Scientist: The target is an RNA-binding S4 domain-containing protein from Pseudomonadota: MAVHTFPLNADFIELHALLKVLGLAPSGGAAKTLVAEGQVRVDGEVETRKARKLRAGQVVHVGGEEIRVVGADGEAQV

The starting antibody Fv, numbered sequentially along each chain, is: VH: DVKLQESGGGSVKLGGSLKLSCVVSGFTLSDYFMSWVRQTPEKRLELVAVIWKDGSEKYYPDNVKGRFTISRDNAENTLYLQMSSLKSEDTALYYCARSRLKIAPYDYWGQGTSVTVSS VL: DIQLTQSPASLAVSLGQRATISCRASQSLNLEAVIVLHWYQHKPGQPPKLLIKYVKILESGVPARFSGSGSGTDFTLNIHPVEEEDTATYYCQHNRSDPITFGGGTKLEIK

Backbone model:
């Protein structure tokens, strides 16, 4: 299990955009398919909504990766 | 301990070929994007090639595209750079470097292997 | 391609003082909700060492006297107080788009 931080420099990021940006899917279409097929978890629960908004404090699991969404300074907020 | 060790550098004539290797230890190669980055004699750092974790995608800047091929053998913990049609501007110290995610920086680099292209 | 322009090309700073290194991008480095600008230290005879990721997050083991700031196209690496071991060349690097590129480097000397 690899743990990574995603330093969010905005109010939120949509789940499919996170997967594309991190290179966990080769394209936006592939990212949306991964989500729709139930291969992604947010805060321990399977998430199938590609546009799910993620904010600091949330955790995404996909393909053996753990991504912790954190504030822009790298600290876990609340 | 994470370690990356480049080899295969040397002197070569214009138009020649050379194959670089990077042997890794202390981590699972298939978990990482791998890159070749070179430092020119002017001390500039330049990306040479990137390969995805599973080898499914590769990227080359225009100045090496068609001349260089990055490849990986995850079972042997080894990254390769095949260079051909070498030019004087390819003279550099070649590093291999790892990154966990597409936007992540290079957290570990090798010591580099020197390539000199001469007429 | 995104160009990263560092200034100054070199500087000499007295021990204990502040060093300020600028990196300017030809395009915004905002990618979705993250800013993809990183800093490396490169000492002679050693591989480059990651210092700061995503503008201001210090890599593990990097002293707190290093700090980063900026947004959009203008970024700064600060070293305060400067120590003798800080003699090195410093590079910024972006992951905004392919190809990733590096700044031209800033050589820091302690006078």

Colleague: All structures and binding outcomes here are computed predictions, not measurements.

Scientist: How does heavy-chain I103M affect binding?

Colleague: Predicted binding suffers, so isoleucine stays. Both side chains reach from CDR-H3 to the hydrophobic patch formed by target F6, V21 and L22. The contacts don't explain the difference, though flexible methionine may fit less snugly than branched isoleucine.

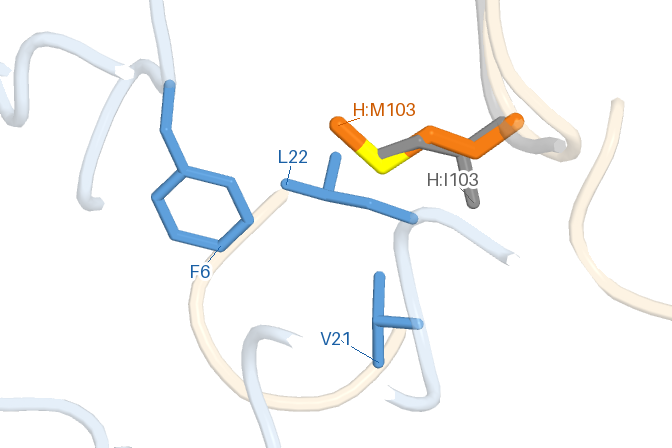
Heavy-chain I103M beside target F6, V21 and L22, with the old side chain gray, the new one orange and target residues blue. Here and below, any dashes link polar atoms that lie close in one sampled model; the text counts only contacts that most of the models share.

Scientist: Does heavy-chain I103F with light-chain A33G strengthen the hold?

Colleague: No, predicted binding gets far weaker, and both are dropped. Isoleucine covers that patch, while the CDR-L1 alanine touches target L8 and I13 and makes a backbone hydrogen bond with N9. The changed binder cannot be placed reliably, so crowding by phenylalanine or loosening by glycine is only a guess.

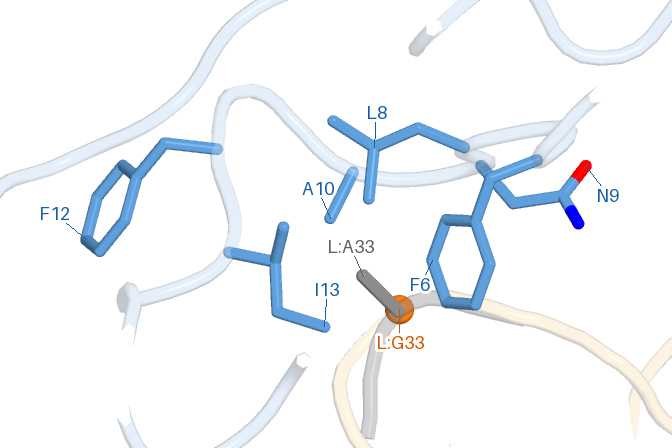
Light-chain A33G near target L8, N9 and I13.

Scientist: True or false: light-chain V34T makes very little difference.

Colleague: False; predicted binding improves, and the change is kept. In CDR-L1, valine rests against target F6 and P7. Similarly shaped threonine keeps the F6 contact and hydrogen-bonds to the P7 backbone. That bond probably outweighs the contacts its neighbours lose with target A17 and I13.

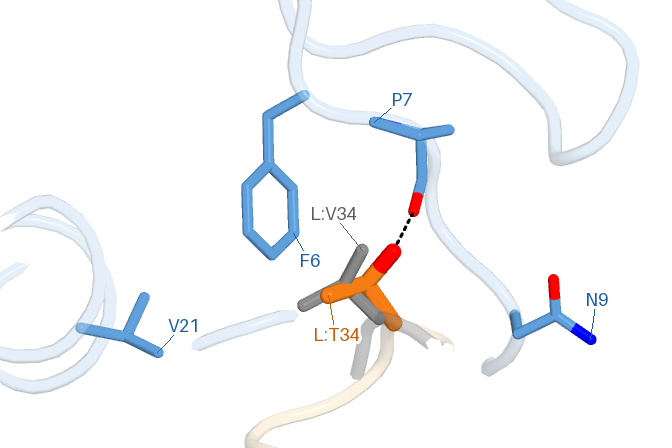
Light-chain V34T beside target F6 and P7.

Scientist: Is heavy-chain A104T bad news for binding?

Colleague: No, the prediction is good news, and threonine carries forward. This CDR-H3 alanine has no lasting contact, whereas the larger threonine reaches target H4. Light-chain Y54 also gains a hydrogen bond to that histidine, while heavy-chain R100 shifts its packing from target H4 to A2. Better engagement of the histidine may explain the gain.

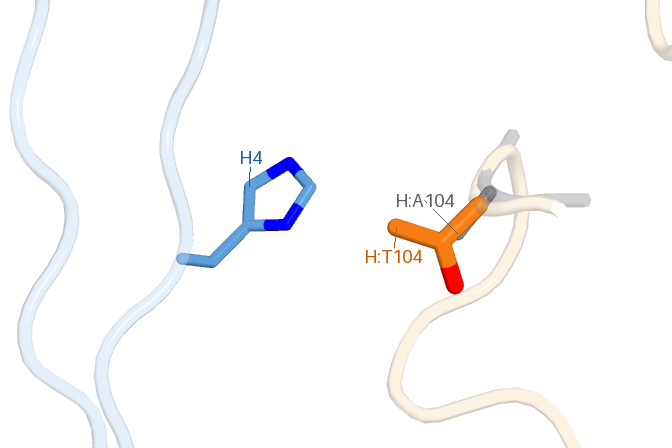
Heavy-chain A104T beside target H4.

Scientist: What is the effect of heavy-chain R100P and L101P together?

Colleague: Modelled binding suffers, so neither stays. Both CDR-H3 prolines touch target H4, but arginine's salt bridge to target E65 and leucine's contact with target L24 disappear. So does the hydrogen bond from light-chain Y54. These losses, or proline's constraint on the backbone, could be responsible.

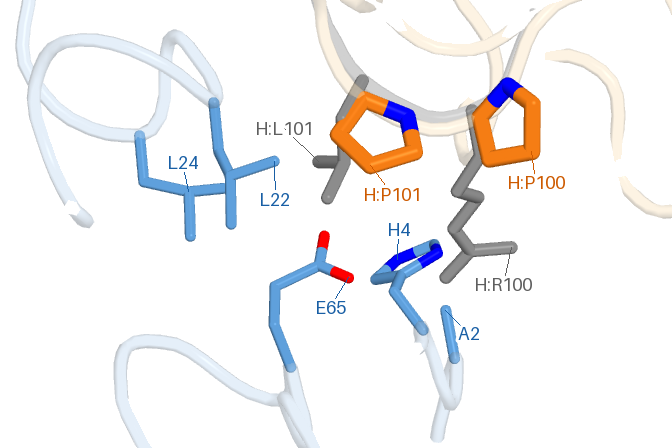
Heavy-chain R100P and L101P near target H4, L22, L24 and E65.

Scientist: Does heavy-chain I103V with light-chain Y54F tighten binding?

Colleague: No, binding is predicted to weaken, and the pair is set aside. Valine still meets target V21 and L22. In CDR-L2, phenylalanine keeps target P7 but lacks tyrosine's hydroxyl, and loses both the hydrogen bond and the packing with target H4. That is a plausible cause, though this design doesn't separate the changes.

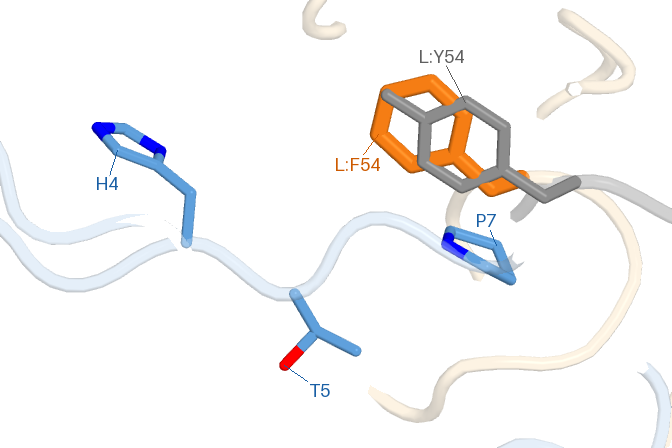
Light-chain Y54F near target H4, T5 and P7.

Scientist: True or false: against the best design so far, light-chain T34L hardly alters binding.

Colleague: False; computed binding deteriorates, so threonine remains. Leucine touches target F6 and P7, but its side chain cannot hydrogen-bond to the backbone. As with valine, hydrophobic contact alone seems to serve less well here.

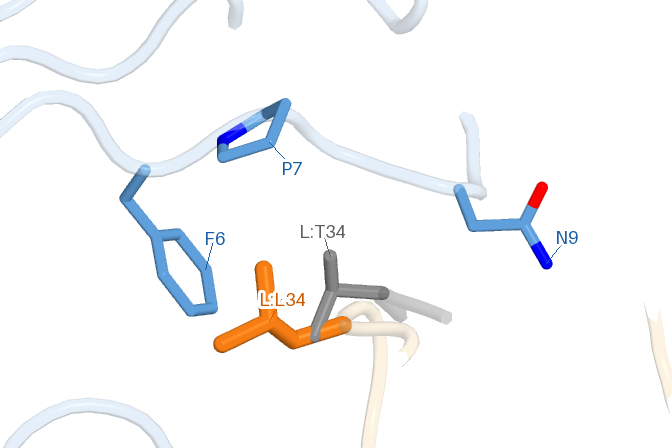
Light-chain T34L beside target F6, P7 and N9.

Scientist: Is heavy-chain I103T bad news?

Colleague: Yes, it is predicted to bind worse, and isoleucine stays. Threonine gains a hydrogen bond to the backbone of target V21 but gives up contact with target L22. On this patch, a polar bond apparently doesn't repay the lost hydrophobic packing.

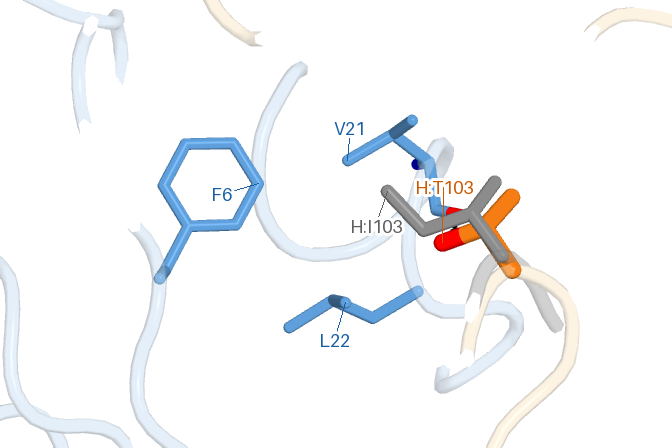
Heavy-chain I103T beside target F6, V21 and L22.

Scientist: Characterise the effect of heavy-chain L101D with K102M.

Colleague: Predicted binding improves, making this the best design so far. Aspartate gives up leucine's contact with target L24 but hydrogen-bonds to target H4, while light-chain Y54 and heavy-chain T104 let go of that histidine. Methionine keeps lysine's backbone hydrogen bond to target L22 and its packing against L22 and G23. The new bond, or an uncharged side chain beside the hydrophobic patch, could help, but neither change can be credited alone.

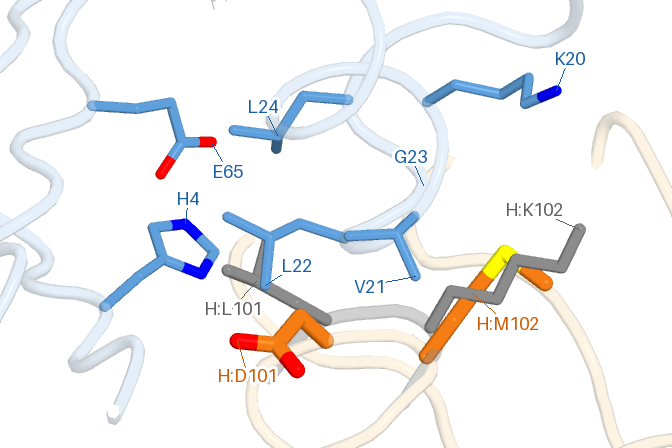
Heavy-chain L101D and K102M near target H4, L22, G23 and L24.

Scientist: Does heavy-chain F33N with light-chain Y54F strengthen the hold?

Colleague: Yes, predicted binding strengthens, and both are kept. In CDR-H1, asparagine loses the ring's contact with target G23, while light-chain F54 still lies against target P7. The contacts don't explain the gain. However, tyrosine's bond to target H4 is already gone in this background, so removing the hydroxyl may now cost little.

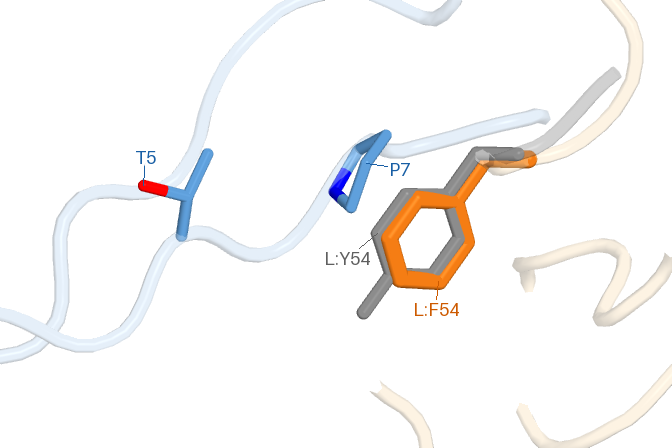
Light-chain Y54F beside target T5 and P7.

Scientist: True or false: light-chain E32Q changes binding very little.

Colleague: True, as far as the prediction goes, and glutamate stays. Both side chains touch target V21 from CDR-L1, which suggests that the negative charge contributes little.

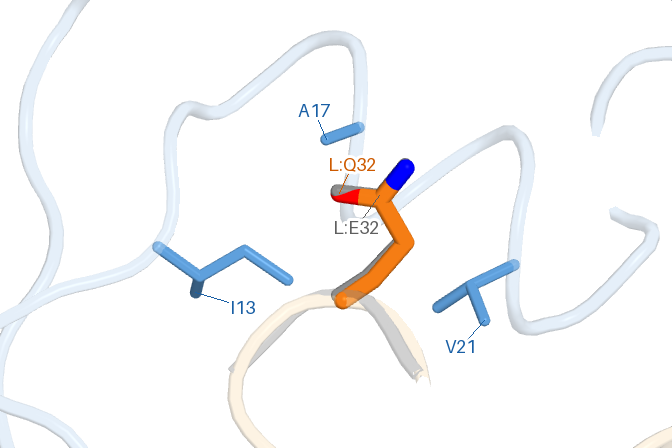
Light-chain E32Q near target I13, A17 and V21.

Scientist: Is heavy-chain I103V on its own bad news?

Colleague: No, neither good nor bad: expected binding is about the same, and isoleucine is retained. Valine keeps target V21 but no longer reaches F6 or L22. It shares isoleucine's hydrophobicity and branching next to the backbone, which may matter more than reach.

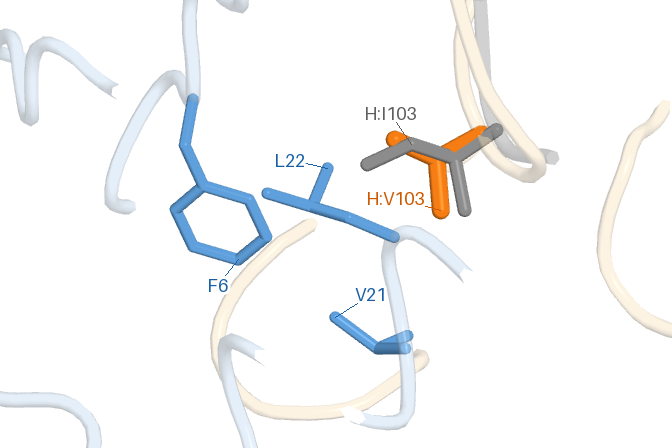
Heavy-chain I103V beside target F6, V21 and L22.

Scientist: What do heavy-chain I103L and light-chain F54V do together?

Colleague: Predicted binding suffers badly, and both are dropped. Leucine meets the same patch as isoleucine, but valine loses the ring's contact with target P7. The binder shifts, breaking the salt bridge from heavy-chain K53 to target E65 and the hydrogen bond from heavy-chain R100 to target A2. Either change might disturb how the binder sits.

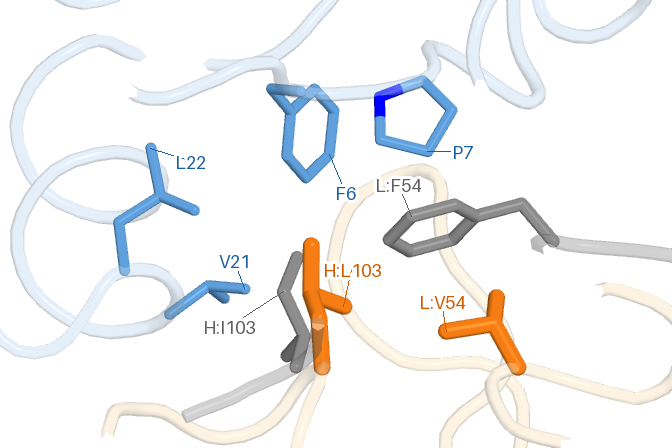
Heavy-chain I103L and light-chain F54V near target F6, P7, V21 and L22.

Scientist: Does light-chain E32I strengthen binding?

Colleague: No, modelled binding gets weaker, so glutamate remains. Isoleucine keeps target V21 and adds I13, so the contacts don't account for the decline. Since glutamine is tolerated, the position may prefer a flexible, polar side chain.

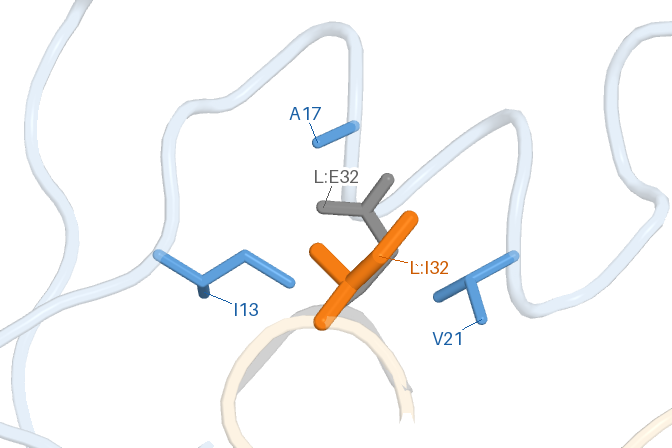
Light-chain E32I near target I13, A17 and V21.

Scientist: True or false: heavy-chain I103F alone has very little effect.

Colleague: False; predicted binding deteriorates sharply, and isoleucine stays. Phenylalanine touches target V21 but loses F6 and L22. Heavy-chain K53 also loses its salt bridge, and heavy-chain R100 its hydrogen bonds to target A2 and H4. The ring is probably too bulky to settle into the patch.

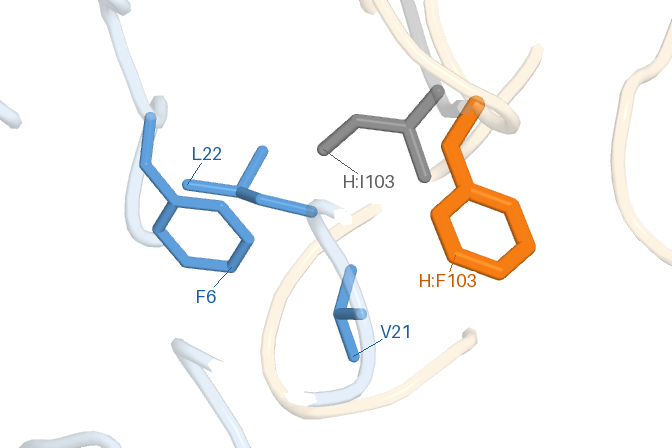
Heavy-chain I103F beside target F6, V21 and L22.

Scientist: Is heavy-chain I103S with light-chain T34E bad news?

Colleague: Yes, predicted binding is far worse, and neither is kept. No dependable bound arrangement emerges, so the new contacts are unknown. Both old residues touch target F6; serine may offer too little hydrophobic surface, and charged glutamate is ill suited to replace threonine's bond to the target P7 backbone.

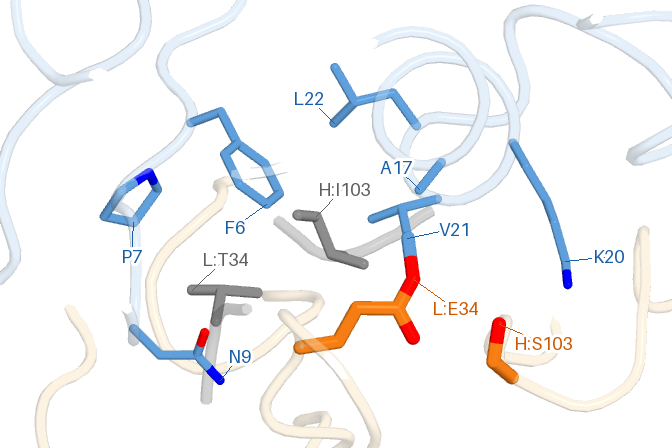
Heavy-chain I103S and light-chain T34E near target F6, P7, V21 and L22.

Scientist: Which design is best overall?

Colleague: The one with heavy-chain F33N, L101D, K102M and A104T, plus light-chain V34T and Y54F. It is predicted to bind far better than the start, with a confidently modelled interface.

Its sequence is: VH: DVKLQESGGGSVKLGGSLKLSCVVSGFTLSDYNMSWVRQTPEKRLELVAVIWKDGSEKYYPDNVKGRFTISRDNAENTLYLQMSSLKSEDTALYYCARSRDMITPYDYWGQGTSVTVSS VL: DIQLTQSPASLAVSLGQRATISCRASQSLNLEATIVLHWYQHKPGQPPKLLIKFVKILESGVPARFSGSGSGTDFTLNIHPVEEEDTATYYCQHNRSDPITFGGGTKLEIK

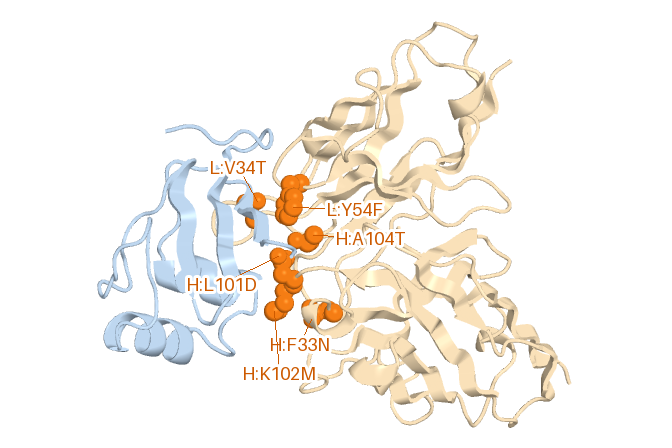
The final complex, with the target pale blue, the binder pale orange and side chains that differ from the start as orange spheres.

Scientist: What does this target want from a binder?

Colleague: The predictions favour isoleucine or valine at heavy-chain 103, facing the hydrophobic patch around target V21, and threonine at light-chain 34, touching target F6 while bonding to the P7 backbone. They also favour a hydrogen-bond partner for target H4, supplied by heavy-chain R100 and D101, with heavy-chain M102 lying along target L22 and G23.

Around that core, the favoured design keeps positive heavy-chain K53 and R100 beside target E65, an aromatic ring at light-chain 54 against target P7, the backbone of light-chain A33 bonded to target N9, and a polar residue at light-chain 32.

The predictions argue against aromatic, long or polar side chains at heavy-chain 103, paired prolines at heavy-chain 100 and 101, and swapping the polar residues at light-chain 32 or 34 for hydrophobic ones.